How can a binder grip a surface where hydrophobic side chains lie among charged residues and exposed backbone? This site on acylphosphatase from Legionella pneumophila spans helices, a loop and a strand, and any polar group buried there gives up its contact with water.

Target sequence: MTKELCMRCYISGRVQGVWFRASAKKLAEQLMISGWARNLADGRVEVFACGKEDKLEEFYTWLQKGPLNARVDVCTRENLPWEDYISFDVL

Starting nanobody: EVQLVESGGGLVQPGRSLTLSCAASGFTVSTAYMGWYRQAPGKQRELVAAIYLLLPDYADSVKGRFTISRDNAKNSIYLQMNSLRPEDTALYYCAKWVAGTGTGPATGGQAYWGQGTQVTVSS

Computed backbone of the complex, before any changes:
Amino acid sequence: MTKELCMRCYISGRVQGVWFRASAKKLAEQLMISGWARNLADGRVEVFACGKEDKLEEFYTWLQKGPLNARVDVCTRENLPWEDYISFDVL
Amino acid sequence: EVQLVESGGGLVQPGRSLTLSCAASGFTVSTAYMGWYRQAPGKQRELVAAIYLLLPDYADSVKGRFTISRDNAKNSIYLQMNSLRPEDTALYYCAKWVAGTGTGPATGGQAYWGQGTQVTVSS
């Protein structure tokens, strides 16, 4: 039985304007992950993701690379208690 | 030991289709970040397509014409190439990227490579 939780990731690099959030949404849907992704004014992408622990590990592995045109320099992660979201939204 | 074996290359006429295959051993493709690069004579190797789980991604030059896919049962990835053009002529390599930040598919990063399969698009 896989534990369910949330994580918050901050992603730095060439990560805006490269379809990062849209790609993240597509992968999250495949992994049954809920939450959201948004661009921050300082150039980072913030991701809040909730799902089964093993699926969050798969998602986190991708977040460290991003889509084809992204360059991820830093991806931080903080685990957080489960929260209910209906879907994964691009904000 | 990681091994990648490409196949399916050949000589085809412009406008035709070709399917490349990459058989992997030493790891499971289902959880790997993999893709295809190509290198034309006198040019740098360039990224063509990538796939992680069921999430494909493509270089602008091939969007709408090429489709990357994965068959977990055969431990293989594929590149379906439609509407081929002479500028698609190249040696095509299958790649598997090492996890972590600091490099991405576009920058080359640290990857395992196959030997390549030649695609020639000519009249």

All structures and outcomes here are computed, not measured. Numbering runs sequentially along each chain rather than by an antibody scheme. Every mutation is made in the template, the best nanobody so far.

## Variant 1

Problem: In CDR2, Leu53 touches target Leu27, Leu31 and Glu58, while Asp57 hydrogen-bonds to the backbone of target Leu68. What do L53V and D57R do?

Solution: Predicted affinity is far lower, and no reliable pose emerges. Shortening the leucine or replacing the small acid with a long cation could be responsible.

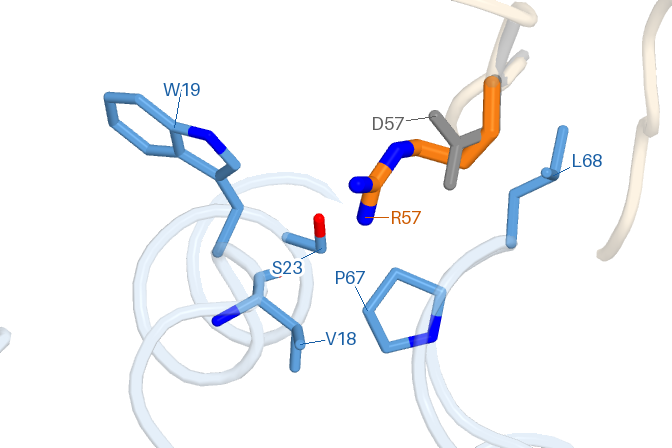
D57R overlaid on the earlier pose near target Trp19, Pro67 and Leu68, with the old side chain gray, the new orange and the target blue. Here and below, any dashes link polar atoms that lie close in one sampled model; the text goes by what most predictions agree on, which may be fewer bonds.

## Variant 2

Problem: The binder's Leu54 backbone hydrogen-bonds to target Gln30, and Gly104 in CDR3 grazes target Lys65 and Ala70. How do L54Q and G104D fare?

Solution: The pair is computed to be strongly favorable and enters the template. Gln54 keeps the backbone bond, Asp104 forms a salt bridge with target Arg14 and rests against Arg71, and binder Thr101 reaches target Val74. Charge pairing may help, but neither mutation is isolated.

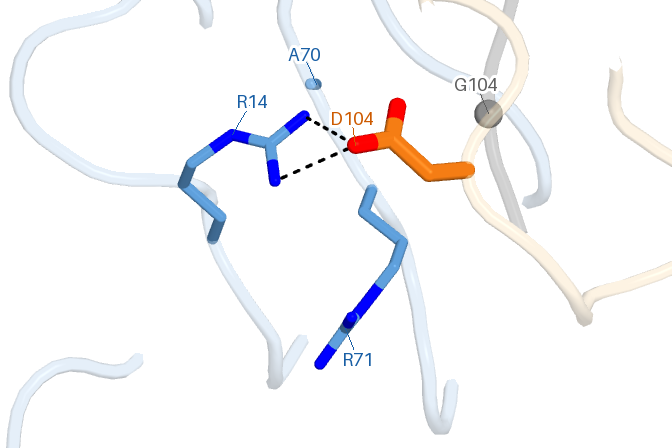
G104D near target Arg14, Ala70 and Arg71, with the old binder overlaid on the new pose.

## Variant 3

Problem: Pro105 in CDR3 only brushes target Ala70 and Arg71. What follows from P105K?

Solution: Predicted affinity is higher, and the mutation is kept. Lys105 lies against target Leu68 and hydrogen-bonds to the backbone of Lys65, Pro67 and Ala70. Its ammonium group probably suits the carbonyl oxygens there, to which proline can donate nothing.

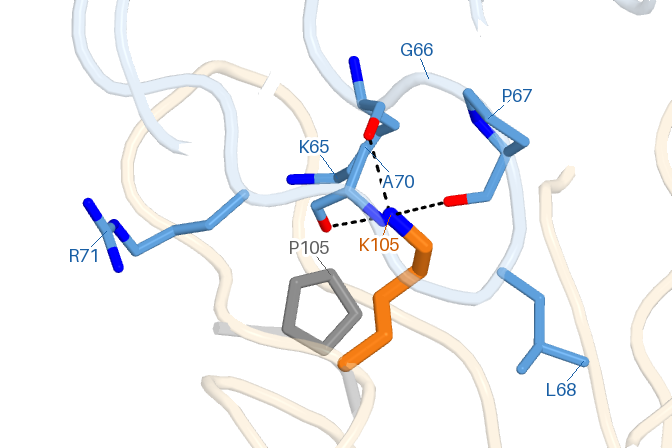
P105K beside target Lys65, Pro67, Leu68 and Ala70.

## Variant 4

Problem: In CDR2, Asp57 bonds to the backbone of target Leu68, a residue Ala59 scarcely reaches. What about D57V with A59V?

Solution: This is computed to be strongly unfavorable, with no dependable pose. Valine cannot reproduce the aspartate's hydrogen bond, though added bulk at 59 may also matter.

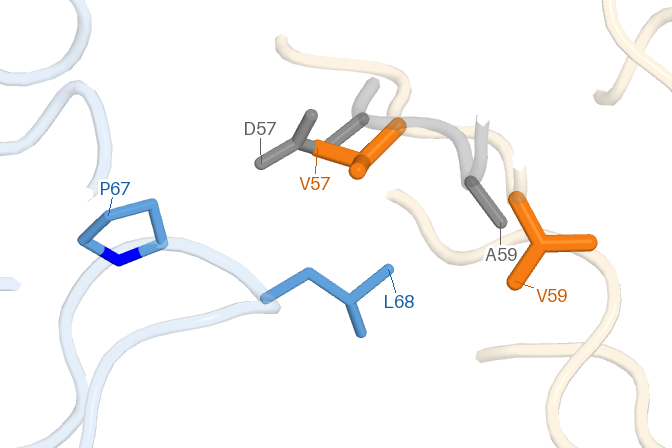
D57V and A59V near target Pro67 and Leu68.

## Variant 5

Problem: Ala50 in CDR2 grazes target Leu68, and binder Lys105 bonds to the target loop's backbone. How do A50F and K105F compare?

Solution: Predicted affinity is much lower. Both rings meet target Pro67 and Leu68, but the lysine's hydrogen bonds vanish and binder Tyr52 loses its packing against target Glu58. Hydrophobic contact apparently fails to compensate.

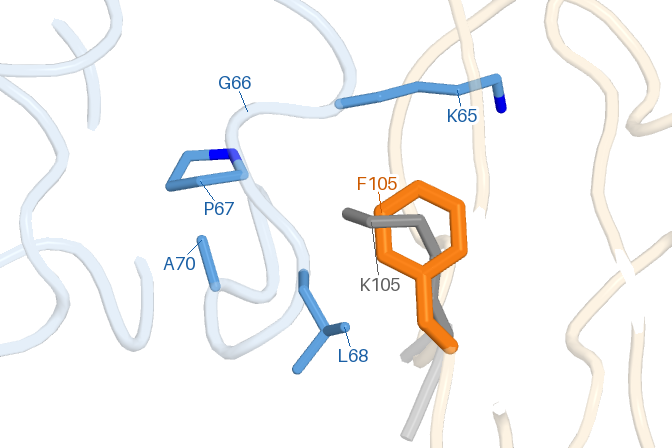
K105F beside target Lys65, Pro67 and Leu68.

## Variant 6

Problem: Binder Ala50 hardly meets target Leu68, while binder Asp104 pairs with target Arg14. What happens with A50V and D104N?

Solution: The combination is computed to be favorable and becomes the template. Val50 sits against target Leu68, binder Thr101 gains target Cys75, and Asn104 merely brushes target Arg71. The salt bridge thus seems dispensable, perhaps offset by closer packing.

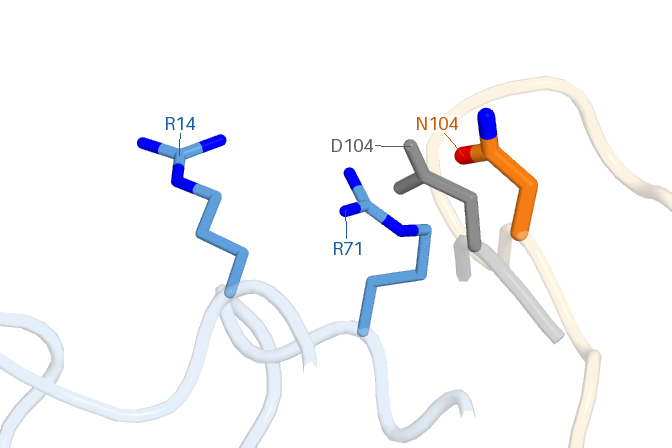
D104N near target Arg14 and Arg71.

## Variant 7

Problem: Binder Lys105 donates hydrogen bonds to the backbone of target Lys65, Pro67 and Ala70. What does K105V do?

Solution: Predicted affinity is lower. Val105 touches only target Lys65, and this lone mutation suggests that the lysine's reach and hydrogen bonds matter.

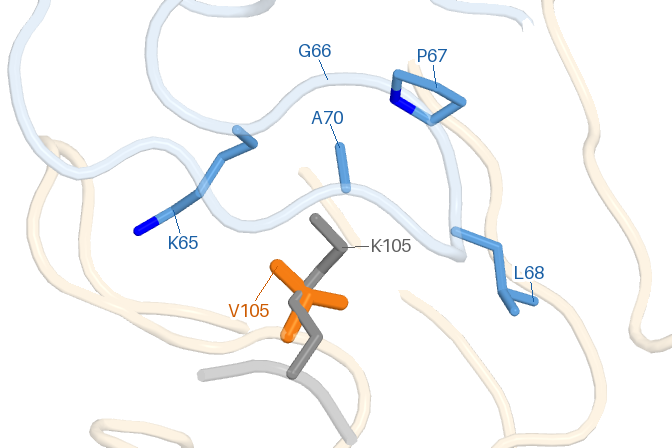
K105V beside target Lys65, Pro67 and Ala70.

## Variant 8

Problem: Tyr52 in CDR2 contacts target Leu27, Thr61 and Trp62 and bonds to the Glu58 backbone, while binder Lys105 engages the loop. What of Y52H with K105L?

Solution: Together they are computed to be highly unfavorable. His52 retains only target Thr61 and Trp62, Leu105 only target Leu68, and packing thins elsewhere. Hydrogen bonds lost at both positions probably contribute.

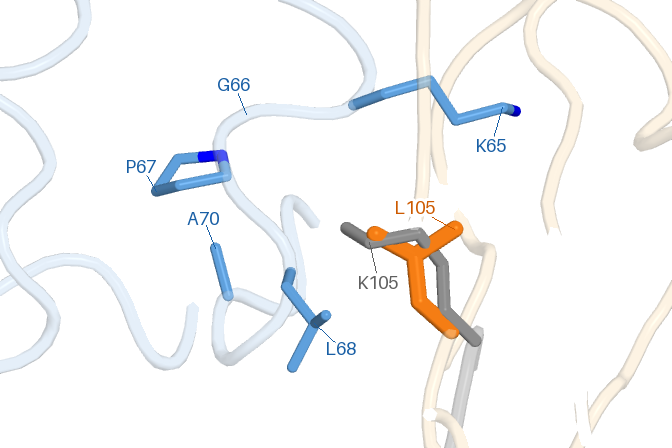
K105L beside target Lys65, Pro67 and Leu68.

## Variant 9

Problem: Binder Gln54 bonds through its backbone to target Gln30, and binder Asn104 skims target Arg71. Where do Q54L and N104G lead?

Solution: Predicted affinity is far lower. The Gln30 bond survives, but the pose shifts, and binder Val98 and Gly100 lose their backbone bonds to target Lys65. Glycine may loosen CDR3, though the mutated residues' own contacts explain little.

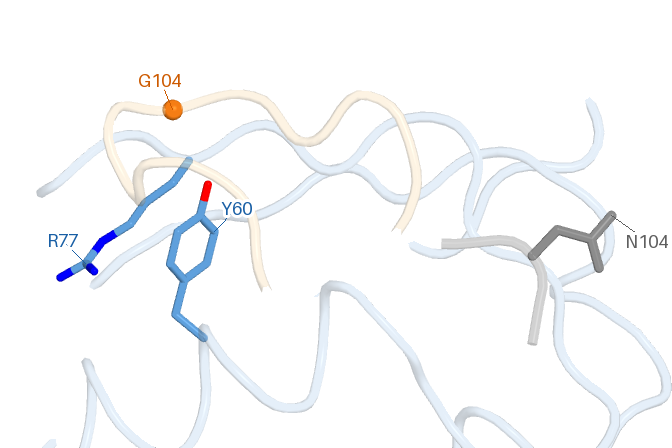
N104G near target Tyr60 and Arg77, with the old binder overlaid on the new pose.

## Variant 10

Problem: Leu55 in CDR2 nestles among target Ser23, Lys26, Leu27 and Trp62, while Trp97 in CDR3 grazes target Lys65. How do L55Y and W97Q fare?

Solution: They are computed to be very unfavorable, leaving the pose uncertain. Tyrosine may overfill the leucine's space, or the tryptophan may support the shape of CDR3.

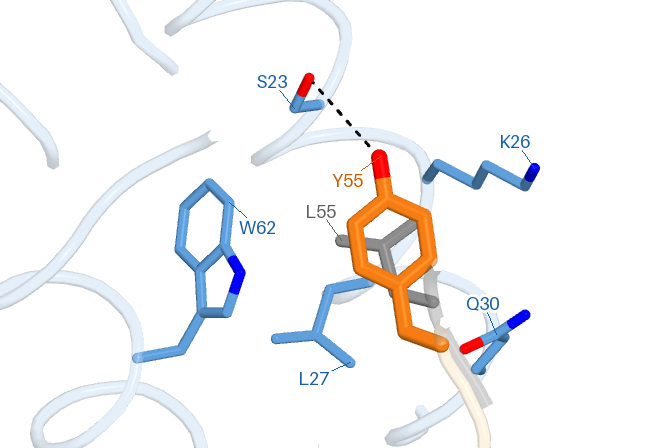
L55Y among target Ser23, Lys26, Leu27 and Trp62.

## Variant 11

Problem: Binder Val50 touches target Leu68, and Thr103 in CDR3 hydrogen-bonds to target Lys65. What comes of adding charges through V50K and T103E?

Solution: Predicted affinity is much lower, without a trustworthy pose. Glutamate could in principle pair with target Lys65, but burying a charge beside Leu68 may cost more.

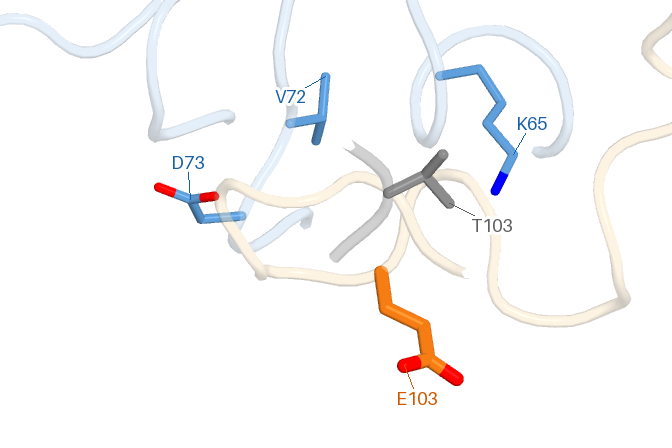
T103E overlaid on the earlier pose near target Lys65, Val72 and Asp73.

## Variant 12

Problem: Binder Val50 meets target Leu68, while Thr101 in CDR3 contacts target Gln64, Val72, Val74 and Cys75 and bonds to the Asp73 backbone. What do V50Y and T101H bring?

Solution: The pair is computed to be strongly unfavorable. Tyr50 hydrogen-bonds to target Trp62, and His101 to the backbone of target Cys75 instead of Asp73. These contacts do not explain the loss, though crowding is possible.

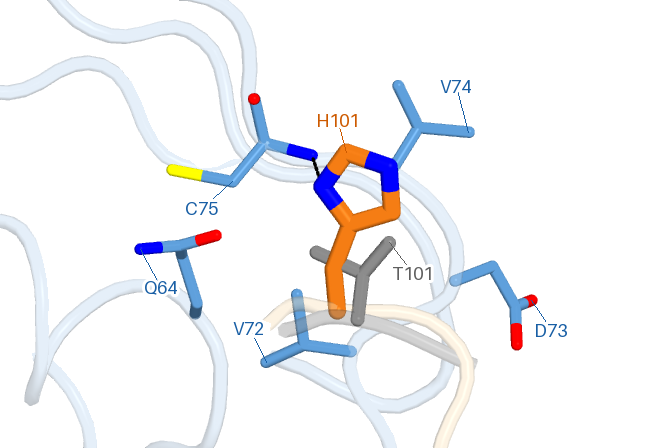
T101H beside target Gln64 and Val72 through Cys75.

## Variant 13

Problem: Binder Tyr52 spans target Leu27, Glu58, Thr61 and Trp62. What is the effect of Y52M?

Solution: Predicted affinity is lower. Met52 keeps target Thr61 and Trp62 but loses Leu27 and Glu58, including the backbone bond. As with histidine, the tyrosine's long ring system and hydroxyl seem to be missed.

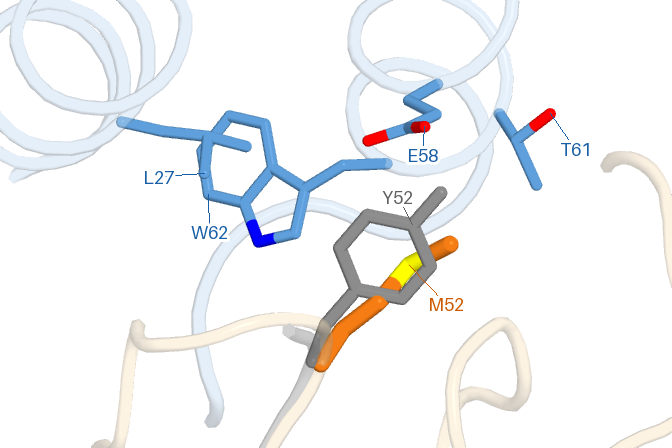
Y52M among target Leu27, Glu58, Thr61 and Trp62.

## Variant 14

Problem: Binder Asn104 brushes target Arg71, and binder Lys105 bonds to the loop backbone. What if N104G and K105P restore the starting residues?

Solution: The reversal is computed to be unfavorable. Gly104 and Pro105 only graze target Lys65 and Leu68, respectively. Losing the lysine's bonds is a likely cause, with the glycine's share unresolved.

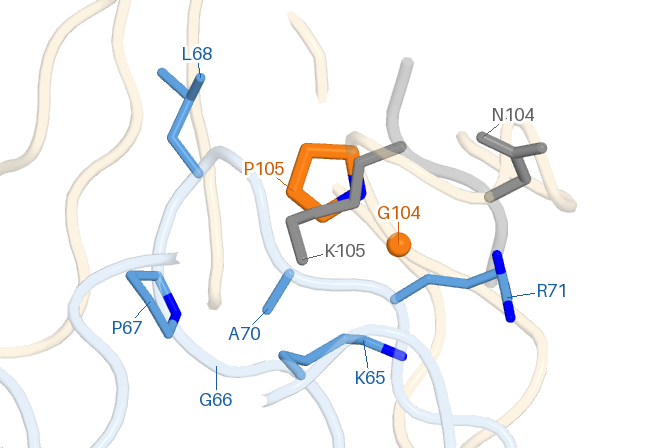
K105P and N104G near target Lys65, Leu68 and Arg71.

## Variant 15

Problem: Tyr33 in CDR1 lies against target Trp62 and Lys65 and bonds to the Gly66 backbone, while Tyr58 in CDR2 skims target Leu68. How do Y33D and Y58F fare?

Solution: Predicted affinity is far lower, and no pose is convincing. Replacing a packed ring with a short acid seems the likelier cause, although the mutations are not separated.

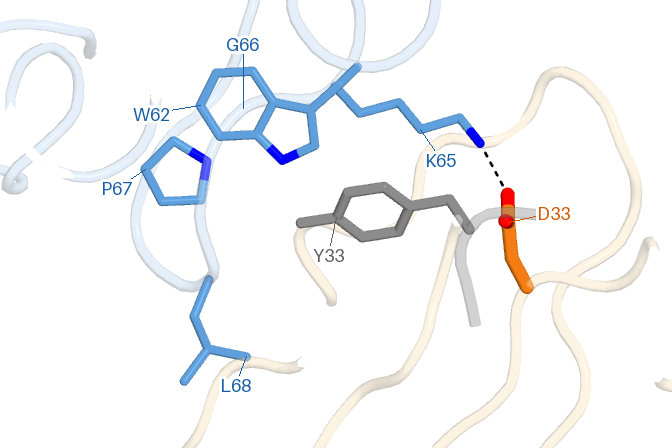
Y33D near target Trp62, Lys65 and Gly66.

## Variant 16

Problem: Binder Tyr33 contacts target Trp62, Lys65 and Gly66, and binder Val50 touches target Leu68. What happens when Y33D accompanies V50I?

Solution: This too is computed to be strongly unfavorable, with no reliable pose. The shared Y33D is the natural suspect, but isoleucine's extra bulk could contribute.

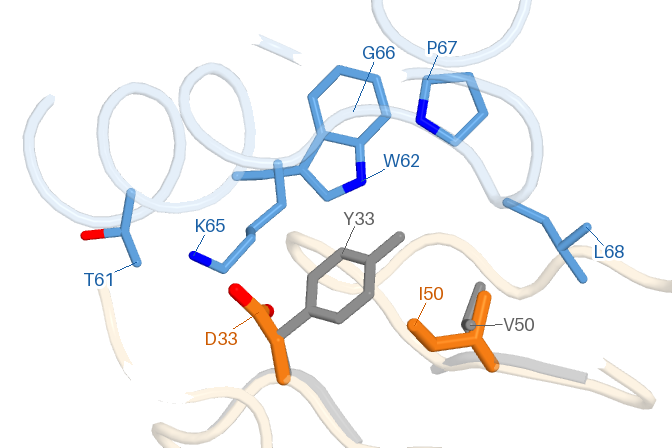
Y33D and V50I overlaid on the earlier pose near target Trp62, Lys65 and Leu68.

## Variant 17

Problem: Binder Thr103 both touches and hydrogen-bonds to target Lys65. What does T103V do?

Solution: Predicted affinity is essentially unchanged, and the template keeps threonine. The similarly shaped valine preserves the packing without the bond, suggesting that the hydroxyl adds little.

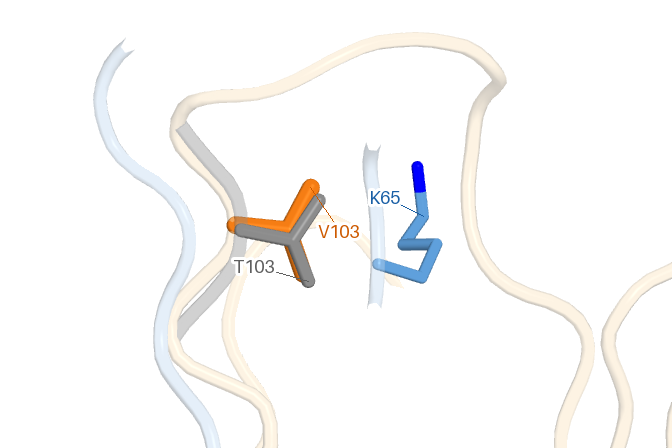
T103V beside target Lys65.

## What the predictions favor

The best design carries A50V, L54Q, G104N and P105K, with a confidently modelled interface and far higher predicted affinity than the start.

Final nanobody: EVQLVESGGGLVQPGRSLTLSCAASGFTVSTAYMGWYRQAPGKQRELVAVIYLQLPDYADSVKGRFTISRDNAKNSIYLQMNSLRPEDTALYYCAKWVAGTGTNKATGGQAYWGQGTQVTVSS

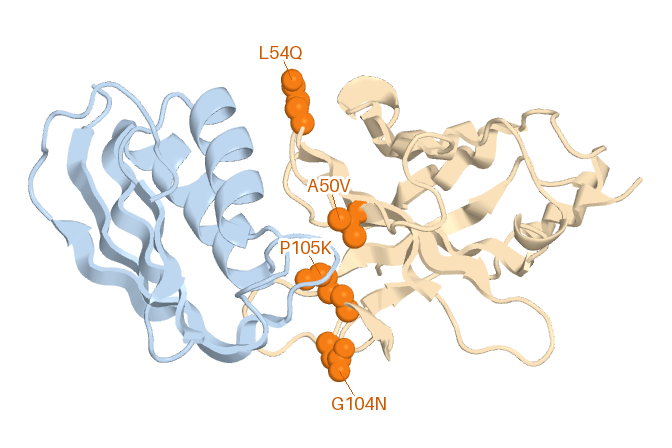
The final complex, with the target pale blue, the binder pale orange and side chains that differ from the start as orange spheres.

The predictions favor side chains that combine packing with hydrogen bonds to the target's backbone. Single mutations support binder Tyr52 against the helices and Lys105 at the loop, while paired mutations point less firmly to Tyr33 and Asp57. Moderately sized aliphatic residues appear to suit binder positions 50, 53 and 55, with a compact threonine at 101 along the target strand. Polar residues at 54 and 104 are favored together, with no evident need for a salt bridge, and 103 accepts threonine or valine.

The predictions argue against nonpolar residues at 105 and against replacing Tyr52. More tentatively, they disfavor aromatic or charged residues at 50, an acid at 33, glycine at 104 and the loss of Asp57.